The target is a PTS EIIA type-1 domain-containing protein from Paenibacillaceae.

Target sequence: MFQKRLSRMLGVSHSVAVAAPVSGRLIPLREVKDEVFSRGFMGEGVAIDPSDGYVVAPISGKVTHVIDTKHALVIEHSTGLQFLIHIGIDTVDLKGEGFLVLVKAGDTLLEGQVIMKFDLHNIRKAGYPAFVLITAIGERLIDYVECEYREVHMAEPDVFRIVLK

Starting binder: MHIYTRDILLDKLEIGSLVLYINLKQDAEERGETSEEVYREVFDRARERGREILDRIMEAGGDRVALSEEQERGLEEAMEELAEEIAAKVL

Backbone model:
Amino acid sequence: MFQKRLSRMLGVSHSVAVAAPVSGRLIPLREVKDEVFSRGFMGEGVAIDPSDGYVVAPISGKVTHVIDTKHALVIEHSTGLQFLIHIGIDTVDLKGEGFLVLVKAGDTLLEGQVIMKFDLHNIRKAGYPAFVLITAIGERLIDYVECEYREVHMAEPDVFRIVLK
Amino acid sequence: MHIYTRDILLDKLEIGSLVLYINLKQDAEERGETSEEVYREVFDRARERGREILDRIMEAGGDRVALSEEQERGLEEAMEELAEEIAAKVL
């Protein structure tokens, strides 16, 4: 779409800037070895290969869901997008061991607020990939994901963007 | 081929149902619909049917099942078709 590309080049595009929820290396979601995530069934976004187990809110919003085994939660942004933050691949099998969620459904969060901790060593020792997955849900709202894949630090602002239709 | 435990499949179905619920709710709000209770019922029904599908998949396999890449795509497609079917019944 020529007008959308021109607007983006001029800095007038409609997008949601997303902060790094965890320190590590950004990688394309399509490279994660889990078909459900890599094919976009759980939304569009990125993964981080983490270097530490402290997780912050990547956007300001309201917690709508916390998964019972504490490996995932959802935050609703003011645009109506909902962001899934999911720790690891198949980590539900750890049955909550090594996961701590510091917030609950209904809480209002500020970008950069610490929301979860996880035991990175325990995940890797148990043999699970520890990728932190950040996906946006809102099929009708999302045009595409814009990301420069690089090393990031927890709470670093604007490390990728959800570009809106 | 990917080896799944019951807990992994259930987690994918529950998170997938949540994703479908979120998308359906956003669609409804775009059309001016406001009944949260209807969409929550759709979500609950989608989860119930997903668990029934899971129970049939796991019936012969105990706690583990091996799915080919084709079967994994089939599971994803079945979840999407379920959401569309449920949305049509609500509308």

Every structure and outcome here comes from computation, not from measurement in an assay.

The first trial makes two swaps in the binder, T5M and I22R. T5, in a strand, hydrogen-bonds to target D93, while I22, in the first helix, rests against target Q82 and I137. The pair is predicted to diminish binding sharply, and the start remains the parent sequence. No reliable bound structure emerges. Losing the threonine hydroxyl or pushing a charge against I137 could each be responsible.

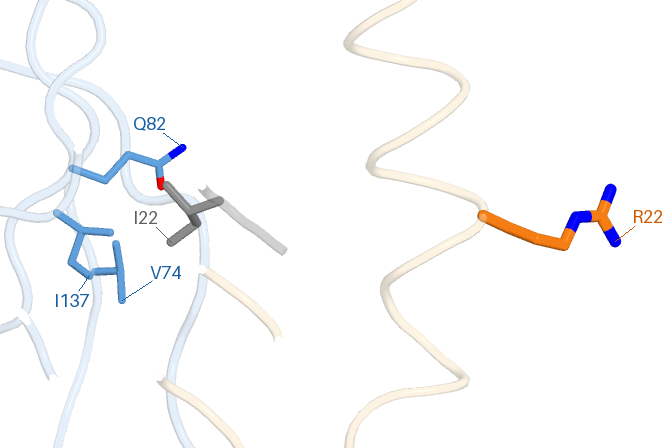
I22R near target V74, Q82 and I137, with the old side chain gray, the new one orange and target residues blue. Each close-up shows one of several predicted models, with close polar atoms joined by dashes; the description keeps to bonds found in a majority of the models.

Next comes E76D, in the binder's third helix, where E76 forms a salt bridge with target R39. Predicted binding is essentially unchanged, so the swap is set aside. Aspartate keeps the bridge and also touches target F41, suggesting that either acid can reach the arginine.

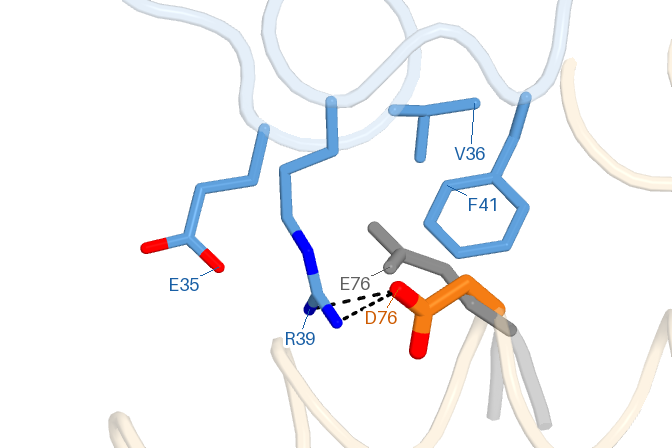
E76D with target E35, V36, R39 and F41.

D11N and R73A are tried together. Binder D11, in the first helix, hydrogen-bonds to target H71 and lies against V92, while binder R73 has no lasting target contact. The computed effect is neutral, and the parent sequence stays. Asparagine preserves both contacts, so position 11 seems able to do without a charge.

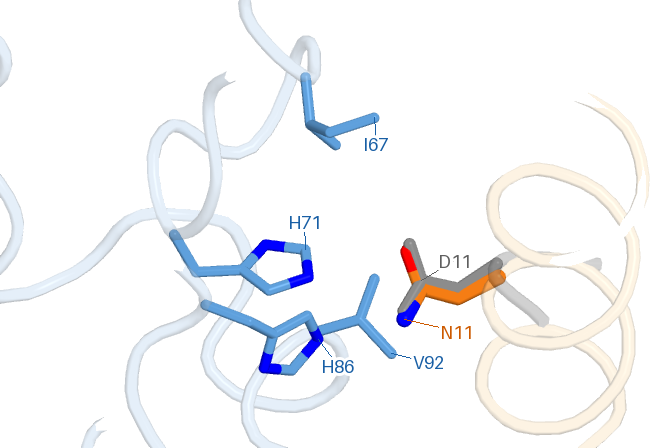
D11N with target I67, H71, H86 and V92.

The following trial pairs V19E with R73I. Binder V19 sits in the first helix against target M42 and I137, and R73 lacks a steady partner. The predicted effect is strongly negative, and both swaps are dropped. The binder finds no dependable placement. A carboxylate between two hydrophobic side chains is the likelier cause, though it is not tested alone.

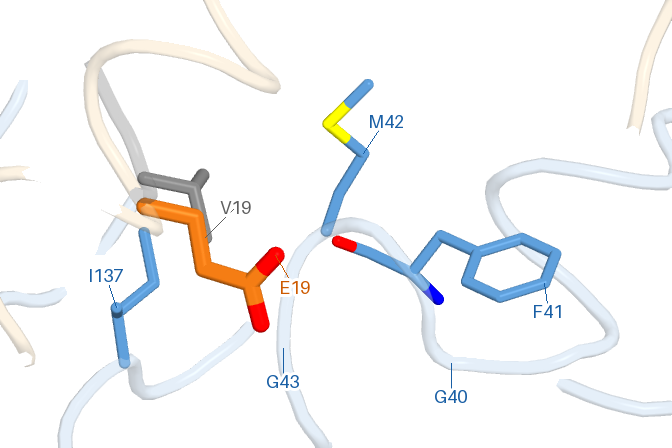
V19E with target F41, M42, G43 and I137.

L20H changes a first-helix residue that makes no consistent contact with the target. This swap is predicted to boost binding greatly, and it enters the parent sequence. H20 has no steady contact here either, but binder E37 gains a salt bridge with target K62, and binder Y39 now leans on target T64 and hydrogen-bonds to Q82. The benefit may be indirect, through the way the binder's helices settle.

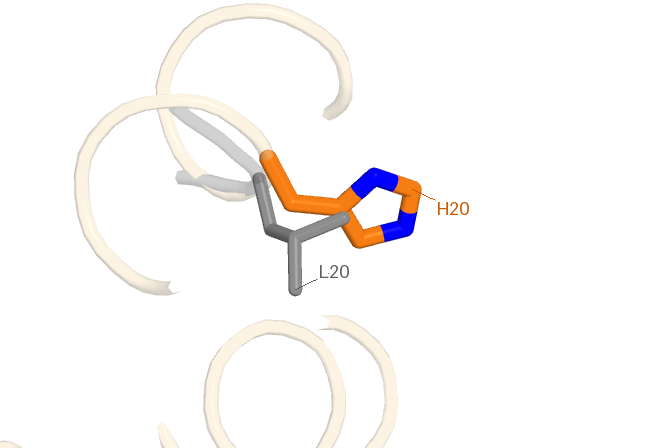
L20H, with no target residue near enough to draw.

E76D is then tried on this new background, where binder E76 bridges to target R39 and touches F41. Again the prediction hardly moves, and glutamate stays. D76 keeps both contacts, which suggests that its shorter reach is sufficient. Elsewhere, binder K12 picks up target V36 as binder I8 lets go of target V92.

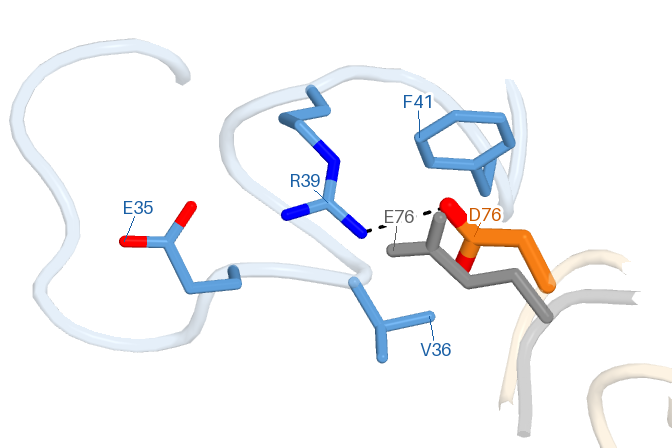
E76D beside target E35, V36, R39 and F41.

Another trial combines D11L and E72D. Binder D11 holds its hydrogen bond to target H71 and its contact with V92, whereas binder E72, in the third helix, only grazes target E35. The combination is computed to be highly unfavorable and is discarded. No trustworthy complex is obtained. Unlike asparagine, leucine cannot hydrogen-bond to H71, a plausible cause, although E72D may contribute.

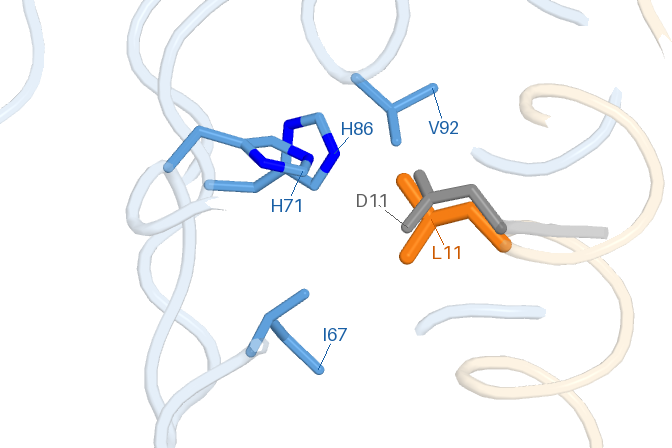
D11L with target I67, H71, H86 and V92.

I22D and E72G replace the binder's isoleucine against target Q82 and I137 and its glutamate at the edge of target E35. Binding is predicted to diminish greatly, so the parent sequence is kept. D22 hydrogen-bonds to target T64 and H65 but leaves I137. The binder shifts: its H2 meets target K33, D34 and E35, while its T5 and D7 lose target D93 and K95. Position 22 may need a nonpolar side chain, though glycine could also weaken the third helix.

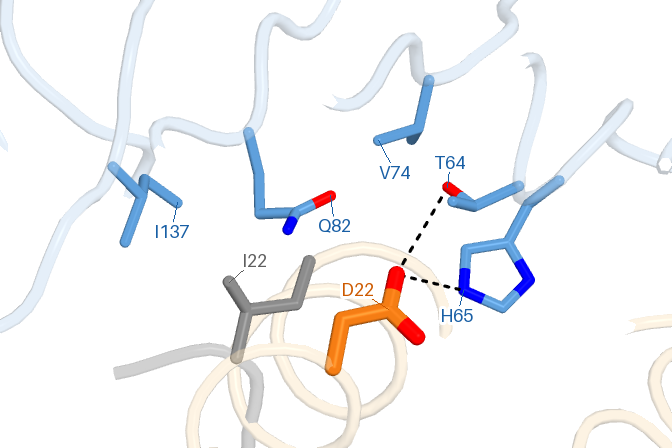
I22D with target T64, H65, V74, Q82 and I137.

V19I comes with R47F. Binder V19 contacts target M42 and I137, and R47, in the binder's second helix, forms a salt bridge with target D68. The predicted effect is negative and large, and neither swap is retained. I19 keeps its partners, but F47 has none. Binder E14 gains target H65 and I67, while binder I15, E37 and Y39 lose target I67, K62 and T64, respectively. The missing bridge, extra bulk at position 19, or both may be to blame.

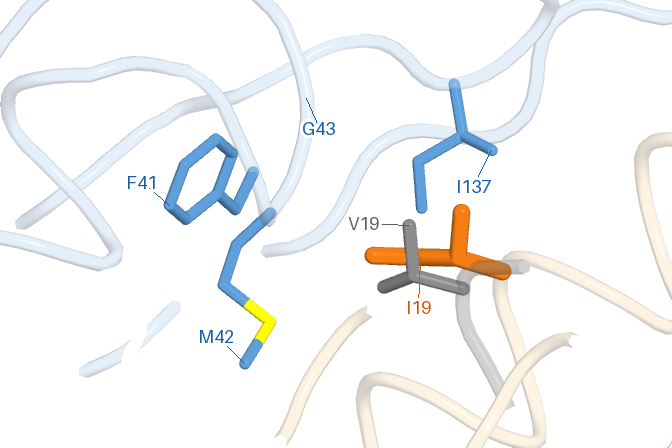
V19I with target F41, M42, G43 and I137.

In the next trial, L18E alters a first-helix leucine lying on target H65, and E76A alters the acid that meets target R39 and F41. Together they are computed to be unfavorable, leaving the parent sequence as it is. E18 has no stable contact, and A76 touches target V36 and F41 without a salt bridge. Binder E37 and Y39 also lose their partners. Each swap removes an interaction, so either could account for the decline.

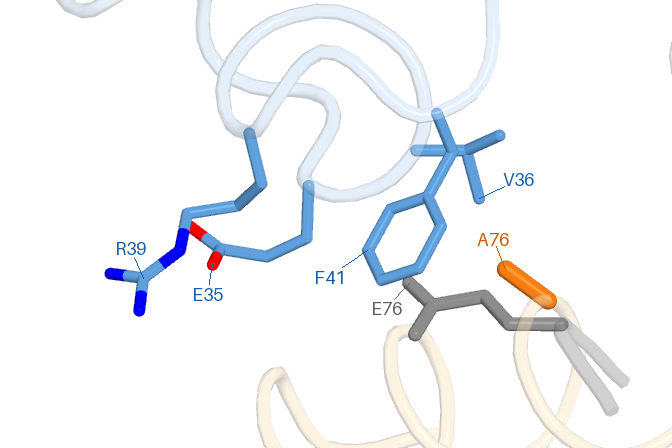
E76A with target E35, V36, R39 and F41.

I8L is paired with R40V. Binder I8, in the first helix, nestles against target D90, V92 and D93, and binder R40, in the second, bridges to target D68. These swaps are predicted to diminish binding and are not kept. L8 loses D93, V40 makes no steady contact, and the binder's L18 and E37 come away from target H65 and K62. Both leucine's different shape and the lost charge pair are possible reasons.

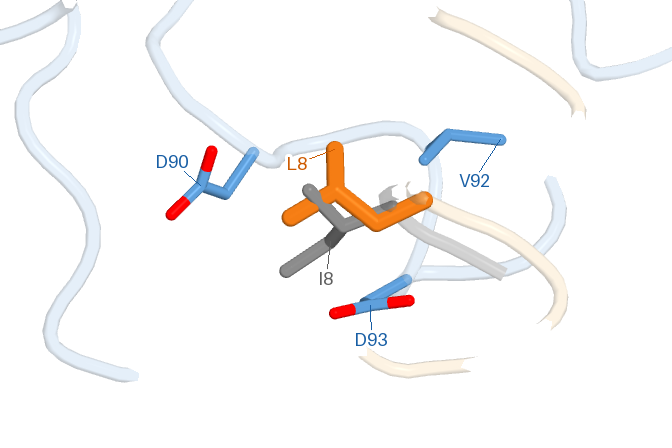
I8L with target D90, V92 and D93.

G16D puts a side chain on a first-helix position that just brushes target M42. The computed effect is strongly negative, and glycine stays. D16 still barely reaches M42, but neighboring binder I15 loses target I67 and L84, and the bridge from binder E37 to target K62 breaks. A new bridge from binder K25 to target E76 does not compensate. Added bulk or charge probably disturbs how the helix lies on this hydrophobic patch.

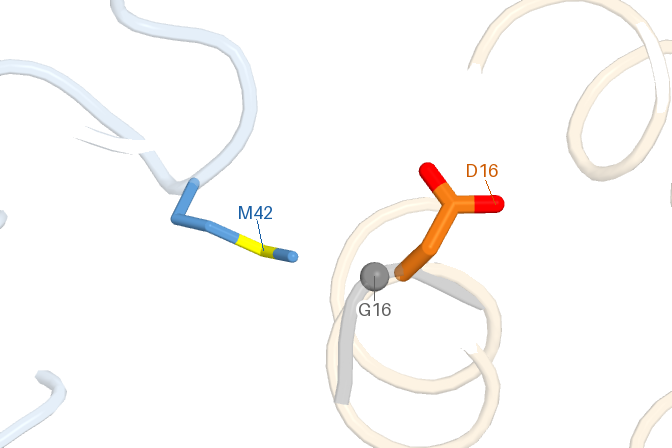
G16D with target M42.

D7I and E37F each replace a binder acid. D7, early in the first helix, bridges to target K95 but sits near the like-charged target D93, while E37, in a loop, bridges to target K62. The predicted effect is negative, and the parent sequence holds. I7 lies against target V92, D93 and K95, F37 finds no regular partner, and binder T5 packs less against D93. The new packing apparently cannot offset the lost bridges.

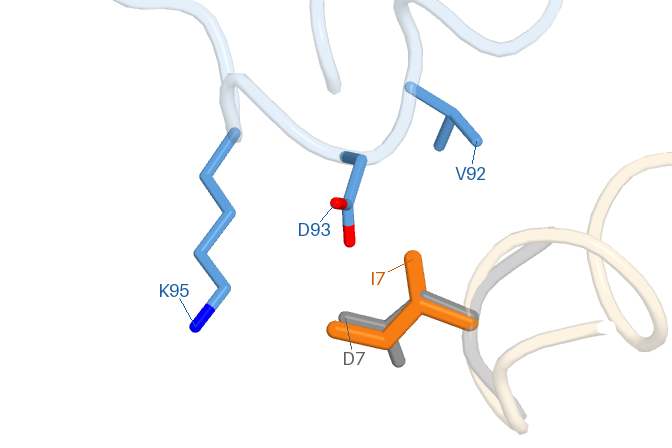
D7I with target V92, D93 and K95.

D7S and E80R follow. Binder D7 again starts between attraction to target K95 and repulsion from D93, and binder E80, in the third helix, skims target F41. The pair is predicted to boost binding, and both swaps join the parent sequence. S7 hydrogen-bonds to D93, while R80 has no persistent contact. Binder K12 gains target V36, and binder I8 loses target V92. Trading repulsion for a hydrogen bond is a reasonable explanation, but neither swap is isolated.

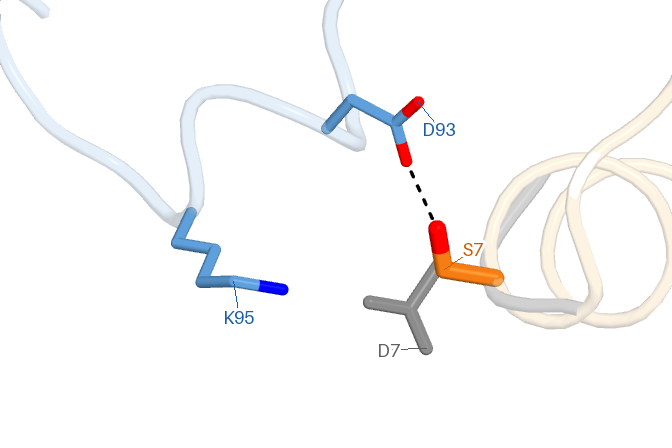
D7S with target D93 and K95.

D11L is now combined with R40L. Binder D11 hydrogen-bonds to target H71 and touches V92, and binder R40 pairs with target D68. This variant is computed to be very unfavorable and is left behind. L11 rests on target I67 and V92 without the hydrogen bond, L40 scarcely reaches target H65, and binder L18 loses H65. As in the earlier trials at these positions, nonpolar side chains seem poor substitutes for the polar links.

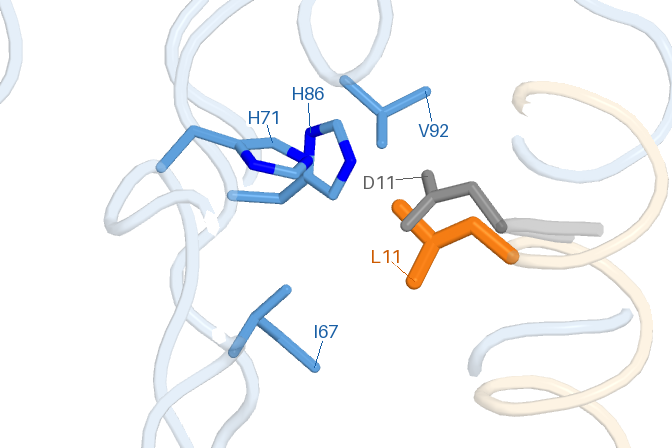
D11L beside target I67, H71, H86 and V92.

E69P changes a residue in the binder's third helix that lies near the like-charged target E35. Predicted binding stays about level, and the swap is not adopted. P69 makes no steady contact. That repulsion may matter little, or proline may bring a cost that cancels the relief.

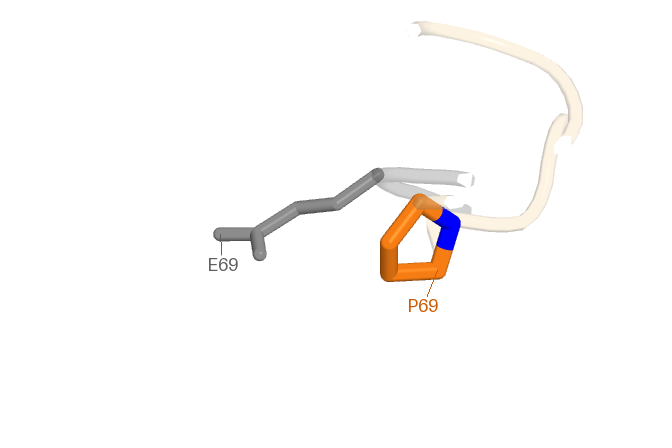
E69P, with no target residue close enough to show.

The best design overall carries D7S, L20H and E80R, and is predicted to bind far better than the start. In its confidently modelled complex, binder H20 does reach the target, hydrogen-bonding to the backbone of F41.

Final binder: MHIYTRSILLDKLEIGSLVHYINLKQDAEERGETSEEVYREVFDRARERGREILDRIMEAGGDRVALSEEQERGLEEAMRELAEEIAAKVL

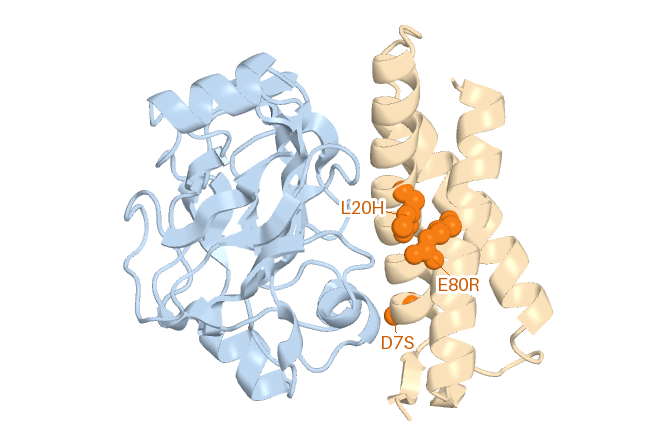
The final complex, with the target pale blue, the binder pale orange and side chains that differ from the start as orange spheres.

For this target, the predictions favor a first helix with a nonpolar face: binder I15, L18, V19 and I22 cover target M42, H65, I67, Q82, L84 and I137. They prefer glycine to aspartate at binder position 16, and histidine to leucine at 20. Around target D93, they favor hydroxyl groups at binder positions 5 and 7, with isoleucine at 8. Position 11 appears to need a hydrogen-bonding partner for target H71, either aspartate or asparagine.

Polar contacts surround this core. Binder R40 and R47 pair with target D68, binder E37 with target K62, and binder Y39 with target Q82. Although never varied, binder K12 bridges to target D34, binder D27 and E30 bridge to target R140, and binder N23 and Q26 bond to the target backbone. The third helix looks more tolerant, accepting either acid at 76, proline at 69 and alanine at 73.

The predictions argue against charges at binder positions 16, 18, 19 and 22, and against nonpolar replacements at 11, 37, 40 and 47. Apart from position 16, these cautions rest on paired swaps, so the share of each residue remains an inference.